Interviewer: An arginine stands out on a loop of this target, a bacterial glyoxalase/bleomycin resistance/extradiol dioxygenase family protein. Its sequence is: MATRVFINLPVKDLERSMAFFNGLGYSFNPQFTDDRAACMVVNEHIYVMMLVESYFKTFTRKEISNAHQATEVLLALDAASREEVQQTITKATELGGSIYAEPQDHGWMYQHSFADPDGHQWEIVYMDPTNIPNS

The starting antibody Fv, numbered sequentially along each chain, is: VH: EVHLVESGGGLVQPGRSLRLSCAASGFFFEQSIMHWVRQAPGKGLEWVSDILTSPSDVGYADSVKGRFTVSRDNAKNSLYLQMNSLRGEDTAIYYCAKDTQSPAEPYIYLLSVWGQGTTVTVSS VL: DIQMTQSPILLSASVGDRVTITCRASQSIYTRLNWYQQRTNGSPRLLIYAASNLYSGVPSRFSGSGSGTDFTLTINSLQPDDEADYYCQQYVHPRSYTFGAGTRLEIK

This is the structural model for those sequences.
Amino acid sequence: MATRVFINLPVKDLERSMAFFNGLGYSFNPQFTDDRAACMVVNEHIYVMMLVESYFKTFTRKEISNAHQATEVLLALDAASREEVQQTITKATELGGSIYAEPQDHGWMYQHSFADPDGHQWEIVYMDPTNIPNS
Amino acid sequence: EVHLVESGGGLVQPGRSLRLSCAASGFFFEQSIMHWVRQAPGKGLEWVSDILTSPSDVGYADSVKGRFTVSRDNAKNSLYLQMNSLRGEDTAIYYCAKDTQSPAEPYIYLLSVWGQGTTVTVSS
Amino acid sequence: DIQMTQSPILLSASVGDRVTITCRASQSIYTRLNWYQQRTNGSPRLLIYAASNLYSGVPSRFSGSGSGTDFTLTINSLQPDDEADYYCQQYVHPRSYTFGAGTRLEIK
Repeated sequence: MATRVFINLPVKDLERSMAFFNGLGYSFNPQFTDDRAACMVVNEHIYVMMLVESYFKTFTRKEISNAHQATEVLLALDAASREEVQQTITKATELGGSIYAEPQDHGWMYQHSFADPDGHQWEIVYMDPTNIPNS
Repeated sequence: EVHLVESGGGLVQPGRSLRLSCAASGFFFEQSIMHWVRQAPGKGLEWVSDILTSPSDVGYADSVKGRFTVSRDNAKNSLYLQMNSLRGEDTAIYYCAKDTQSPAEPYIYLLSVWGQGTTVTVSS
Repeated sequence: DIQMTQSPILLSASVGDRVTITCRASQSIYTRLNWYQQRTNGSPRLLIYAASNLYSGVPSRFSGSGSGTDFTLTINSLQPDDEADYYCQQYVHPRSYTFGAGTRLEIK
């Protein structure tokens, strides 16, 4: 039974990616970070490893997707409020990311998204706690 | 079985050039990170160069920068080291080595397989 | 570059002995340290990776420990073919790898 997720993403410029996510407020674990691989800590359960492409290719025989032209995967992270979603997207565009979709507002859920400098797609979601179903 | 065999060593005068080869088998060479490591007579090990899956992603020790060029031919499963402007201090056994890594711990690098080495002697 | 200081330079011991070899880094390398064995006229052979992990096919009498700047390789119950040179190697920054100067282990 898994308790953590480790997501490996290919990046063209590791310093650029680290600066982008540092600017969004994410930290990197220096023990697991070097010139080829950076460990972004989302929380104690969620880690994103950013790998330079030439190193990423050591783990796969498939071509690295062009995330600017084709959807590979959508990575969804929650936020504490609608304001946090909006602030995150605004900050992402200031830092060199882009917007690939309009925000979605369903009343019980507010979601917006950005693409990072390598085109990887991130969804930021606020769910109103008064409307979240009991499991 | 993973196998690495170096060749191309020999006796050469200072200022001259030599090209080393490393023939690889038993793994997907095109996905590998490959290294050159040398050992001067009676001395320890010194890292020389590496090359990643992209042929342009290469690195060199300061002692050889500007004089040595690492390259690979993935169609021939071969790693090369072009050594120019050779000096007496380049006299060593030259090993090629395969880096091993895991996507679960991509911050761990280890030289898991080594060839037998090829000897370069730079002497007037 | 990060300097790696090994001690002792030369170690003499008997079959069955327990020996330790130390490696000190000039700055923290976390656990990014490997140990290699090289027998006379042989190629290096990986023993321990990431300070303490035994590589596949290496006898369990070898072990490693340490983190930060101070590391040890321990050989329990020495065997005759453990006579070799031993090297530590840091990899905290790719392309800035450095090896210790080596420890020669002689079996009496």

What surrounds that arginine?

Designer: Target R36 shares a loop with Q31, F32 and D34, near a helix bearing Y55 and F59. Every structure and outcome here is computed, with no measurement behind it.

Interviewer: Is predicted binding lower or higher after heavy-chain D57P and P106G?

Designer: Far lower, with no reliable pose. D57 in CDR-H2 originally hydrogen-bonds to target S54, while P106 in CDR-H3 rests against target M49, L51, Y55 and F59. Proline cannot replace that side-chain bond, and glycine gives up bulk and rigidity, so either change could be responsible.

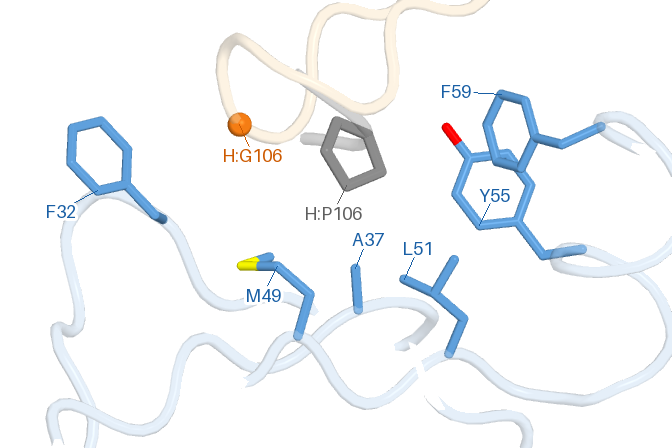
Heavy-chain P106G overlaid on the earlier pose near target M49, L51, Y55 and F59, with the old side chain gray, the new orange and target residues blue. The close-ups each come from a single predicted structure, whose polar contacts are dashed; a bond that most other predictions lack is treated as absent in the text.

Interviewer: Would heavy-chain Y109F with light-chain R95Y bind any differently?

Designer: Yes, more weakly in the prediction. Y109 in CDR-H3 hydrogen-bonds to target D34 and touches R36 and Y55; phenylalanine, lacking the hydroxyl, keeps only R36. The CDR-L3 change removes a positive charge near target R36, so I suspect the missing hydroxyl is the cost.

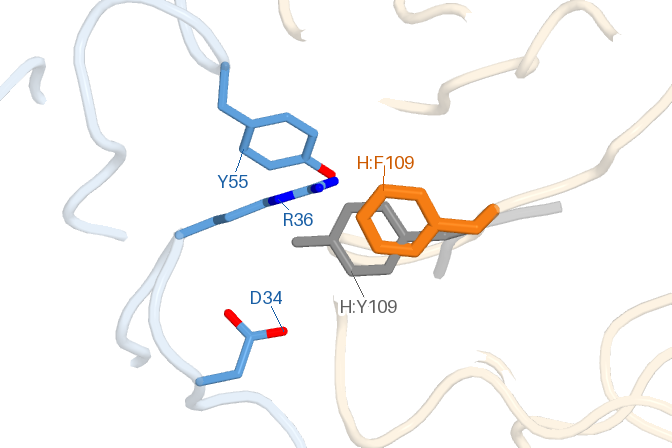
Heavy-chain Y109F beside target D34, R36 and Y55.

Interviewer: Should we expect heavy-chain D50E to improve things?

Designer: No, expect no meaningful change. Either acid at this CDR-H2 position forms a salt bridge with target R36. Heavy-chain Y109 gains a hydrogen bond to that arginine, but several contacts with target S54 disappear. We keep the starting design.

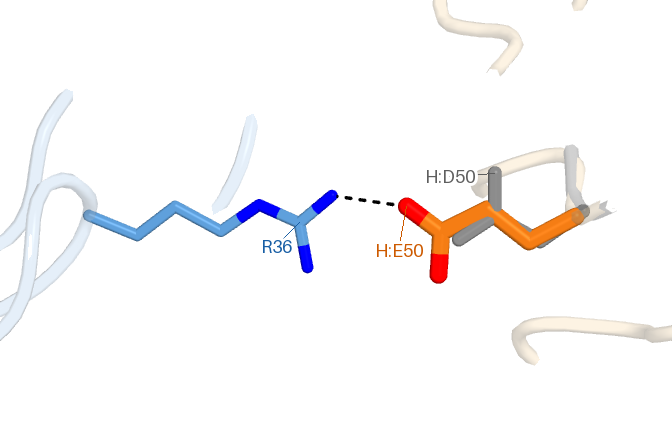
Heavy-chain D50E beside target R36, with the old binder overlaid on the new pose.

Interviewer: Is the light-chain V92L candidate a poorer binder?

Designer: No, it is predicted to be better, and becomes the current lead. Both side chains at this CDR-L3 position only graze target D34, so the contacts don't explain the gain.

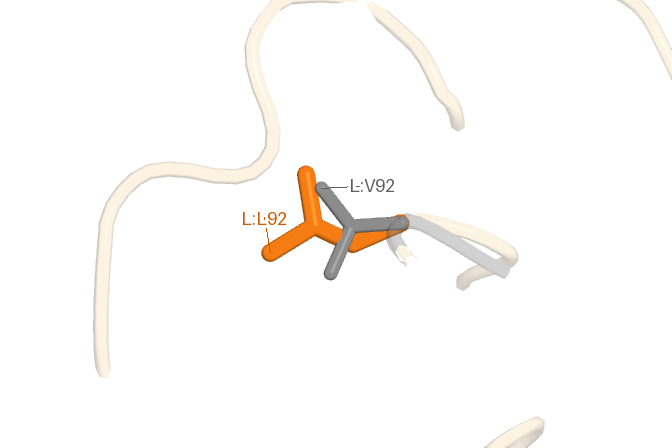
Light-chain V92L, with no target residue close enough to draw.

Interviewer: Does heavy-chain Q101L with light-chain T31N bind less or more avidly than the current lead?

Designer: Far less avidly, the prediction says, and no convincing pose emerges. In the lead, Q101 in CDR-H3 lies against target Y55 and F59, while T31 in CDR-L1 just brushes target Q31. Leucine might seem suited to aromatic neighbours, but it sacrifices a polar tip.

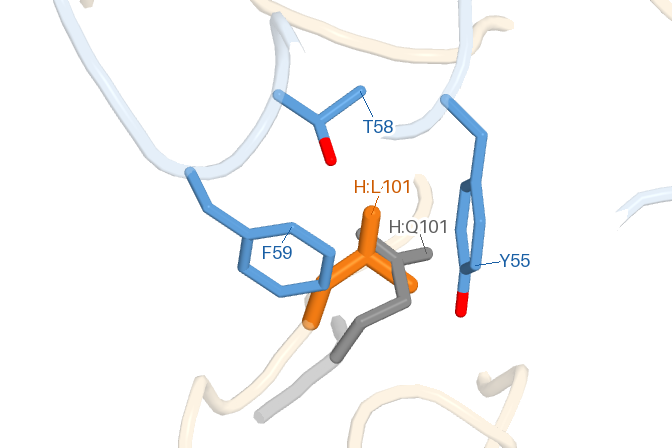
Heavy-chain Q101L with target Y55, T58 and F59.

Interviewer: And is binding lower or higher with heavy-chain L52W and Q101L?

Designer: Far lower as modelled, again without a dependable pose. L52 in CDR-H2 fits against target R36 and S54, where tryptophan may be too large. Q101L is common to both candidates, making it a suspect, though neither isolates it.

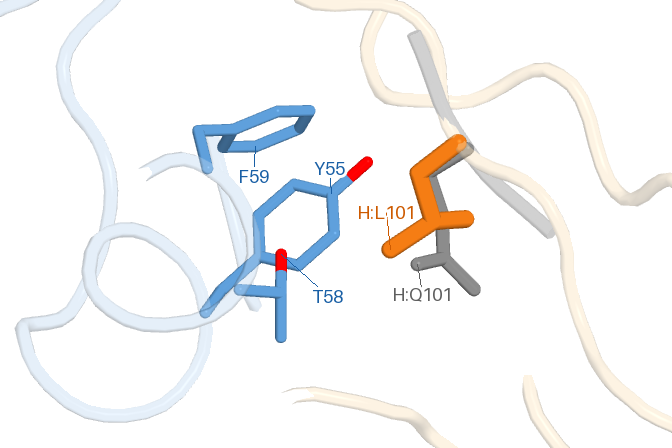
Heavy-chain Q101L near target Y55, T58 and F59.

Interviewer: Would heavy-chain P106M with light-chain T31Q make a difference?

Designer: Yes, predicted binding is much weaker. Methionine loses proline's hydrophobic contacts and backbone hydrogen bond to target Y55, merely skimming F32, and heavy-chain P103 loses target N8 and F59. The new light-chain glutamine hydrogen-bonds to target Q31 without compensating. As with glycine, I infer that the loop misses proline's rigid ring.

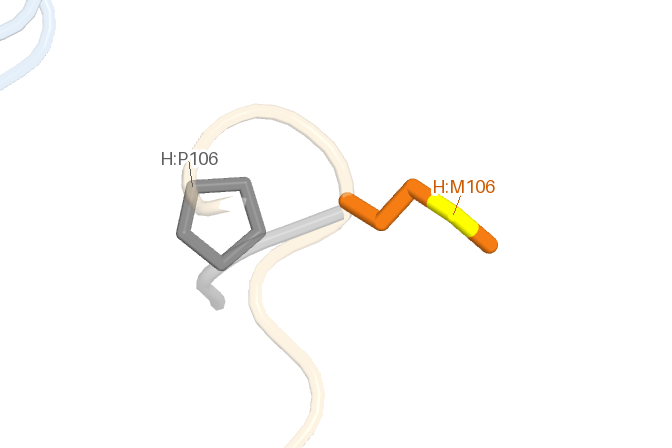
Heavy-chain P106M, with the old binder overlaid on the new pose and no target residue close enough to draw.

Interviewer: Should we expect improvement from heavy-chain D50E and light-chain P94Y?

Designer: No, expect a steep decline. P94 in CDR-L3 sits against target D34 and R36; tyrosine shifts to D35 and R36, with a backbone hydrogen bond to D35. Meanwhile, the heavy-chain 50 salt bridge vanishes. D50E alone was neutral in the starting design, so the bulky tyrosine, or the combination, probably disturbs the fit.

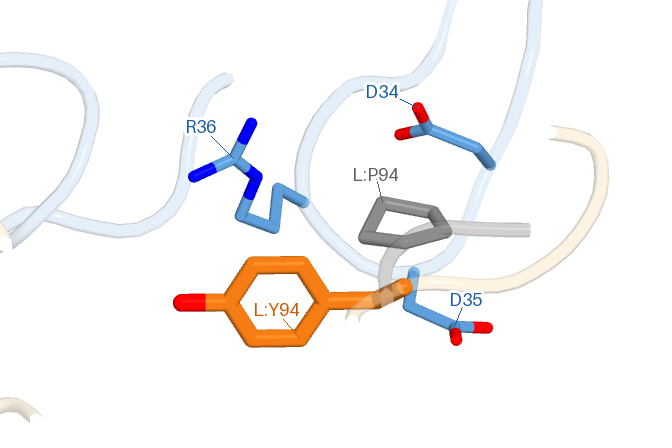
Light-chain P94Y beside target D34, D35 and R36.

Interviewer: Is heavy-chain Y109M with light-chain Y30F a poorer binder?

Designer: Yes, far poorer by prediction, and its placement is uncertain. Methionine offers neither Y109's ring nor its hydroxyl for target D34. Y30 in CDR-L1 normally leans on target P30 and Q31, which phenylalanine could plausibly still do, so I suspect the methionine more.

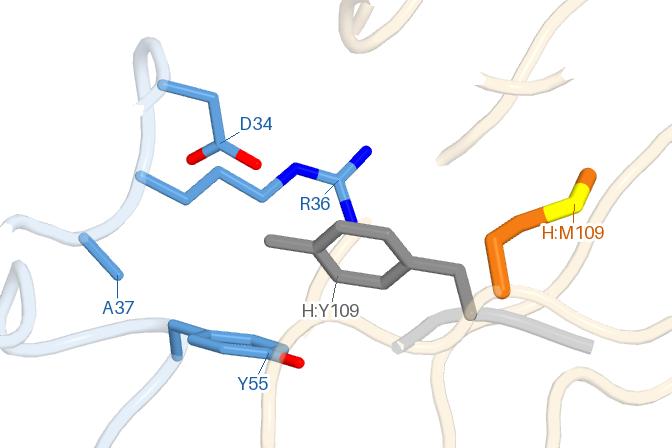
Heavy-chain Y109M with target D34, R36, A37 and Y55.

Interviewer: Do heavy-chain D50T and P103R make it bind less or more avidly?

Designer: Much less avidly in the model, which finds no credible pose. Threonine removes the charge pairing with target R36. Arginine puts a long, charged side chain where P103 in CDR-H3 touches target F59 and hydrogen-bonds through its backbone to N8. Either could hurt.

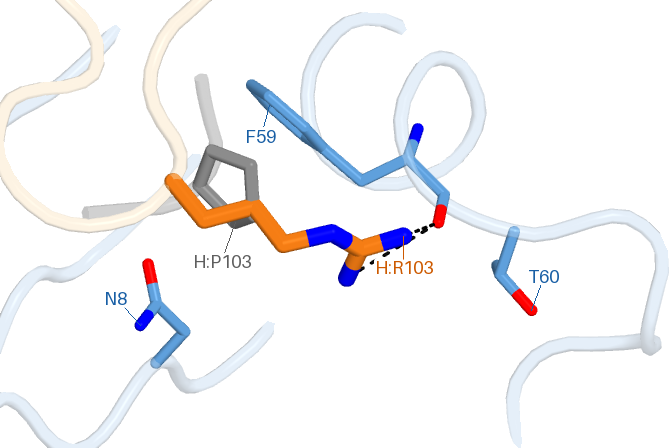
Heavy-chain P103R with target N8, F59 and T60.

Interviewer: Is binding lower or higher after heavy-chain L52Y and light-chain R32P?

Designer: Predicted binding is far lower, with no trustworthy pose. Another aromatic may crowd L52's place by target R36 and S54. R32 in CDR-L1 makes a salt bridge to target D34 and a hydrogen bond to the Q31 backbone, and proline's side chain can supply neither.

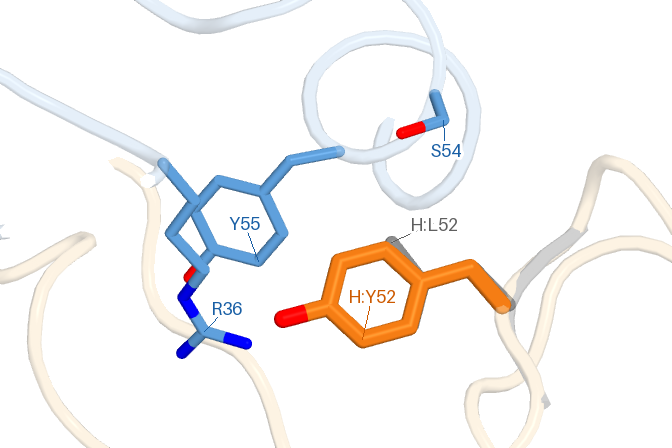
Heavy-chain L52Y with target R36, S54 and Y55.

Interviewer: Would heavy-chain D99E and T100D bind differently from the current lead?

Designer: Yes, more strongly in the prediction, so both changes carry forward. Neither original CDR-H3 residue holds a stable target contact. E99 now forms a salt bridge with target R36, and light-chain R95 no longer sits near that like charge, although heavy-chain L52 and Y107 each lose a contact. Glutamate's extra reach is a plausible explanation, but D100, despite making no lasting contact, may contribute.

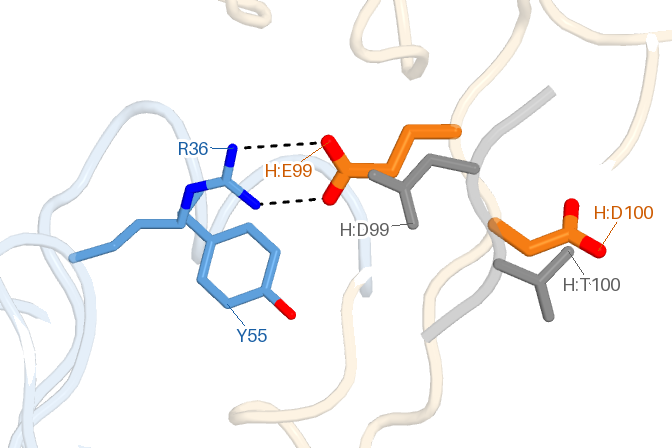
Heavy-chain D99E and T100D near target R36 and Y55.

Interviewer: Should we expect light-chain R32L to improve the new lead?

Designer: No, expect a decline. Leucine hardly reaches target Q31, losing both the hydrogen bond there and the D34 salt bridge. Heavy-chain P106 also loses target M49 and L51, suggesting that the arginine helps seat the wider interface.

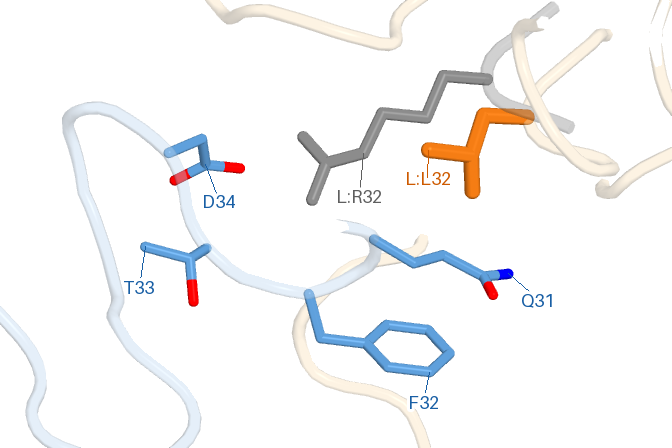
Light-chain R32L beside target Q31, F32, T33 and D34.

Interviewer: Is heavy-chain F28Y with light-chain R32Y a poorer binder?

Designer: Yes, predicted to be much poorer. Either ring at heavy-chain 28, in CDR-H1, rests on target R61. The light-chain tyrosine keeps the hydrogen bond to the target Q31 backbone and touches F32, but cannot form the D34 salt bridge. Every replacement tried there lacks that charge, though F28Y may share the blame here.

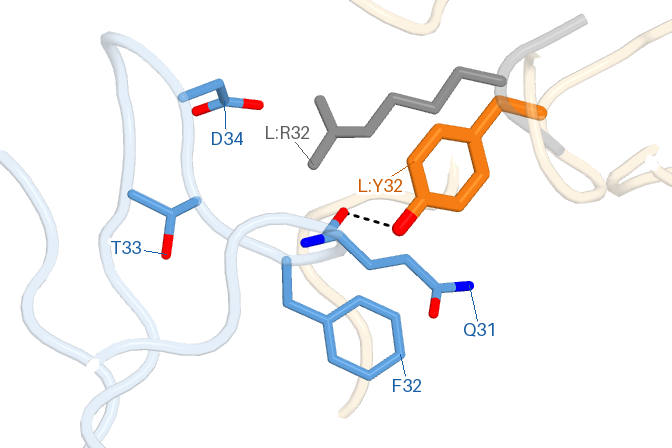
Light-chain R32Y beside target Q31, F32, T33 and D34.

Interviewer: Which design comes out best?

Designer: The one carrying light-chain V92L and heavy-chain D99E and T100D. It is predicted to bind far better than the start, with a confidently modelled interface. Its sequence is: VH: EVHLVESGGGLVQPGRSLRLSCAASGFFFEQSIMHWVRQAPGKGLEWVSDILTSPSDVGYADSVKGRFTVSRDNAKNSLYLQMNSLRGEDTAIYYCAKEDQSPAEPYIYLLSVWGQGTTVTVSS VL: DIQMTQSPILLSASVGDRVTITCRASQSIYTRLNWYQQRTNGSPRLLIYAASNLYSGVPSRFSGSGSGTDFTLTINSLQPDDEADYYCQQYLHPRSYTFGAGTRLEIK

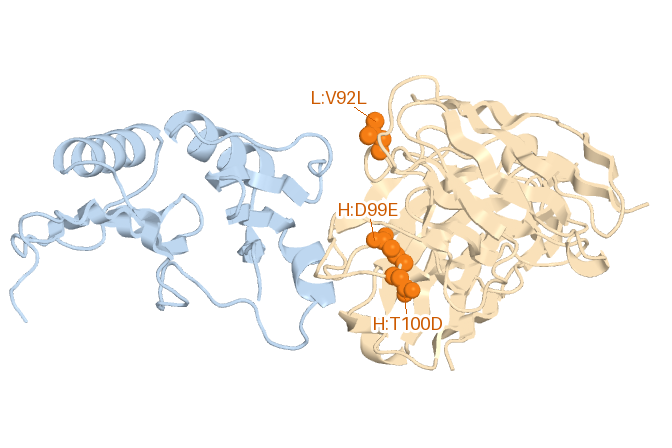
The final complex, with the target pale blue, the binder pale orange and the changed side chains as orange spheres.

Interviewer: So what does this target want from a binder?

Designer: The predictions favor complementary charges on its loop: an acid reaching target R36, as heavy-chain E99 does, and light-chain R32 for target D34, supported by the hydroxyl of heavy-chain Y109. Around target Y55 and F59, they favor heavy-chain P103 and P106, with Q101 alongside. Leucine at light-chain 92 helps for reasons unclear.

They argue against removing the charge at light-chain 32 and, more tentatively because the changes came in pairs, against replacing those prolines or putting aromatics at heavy-chain 52 or light-chain 94.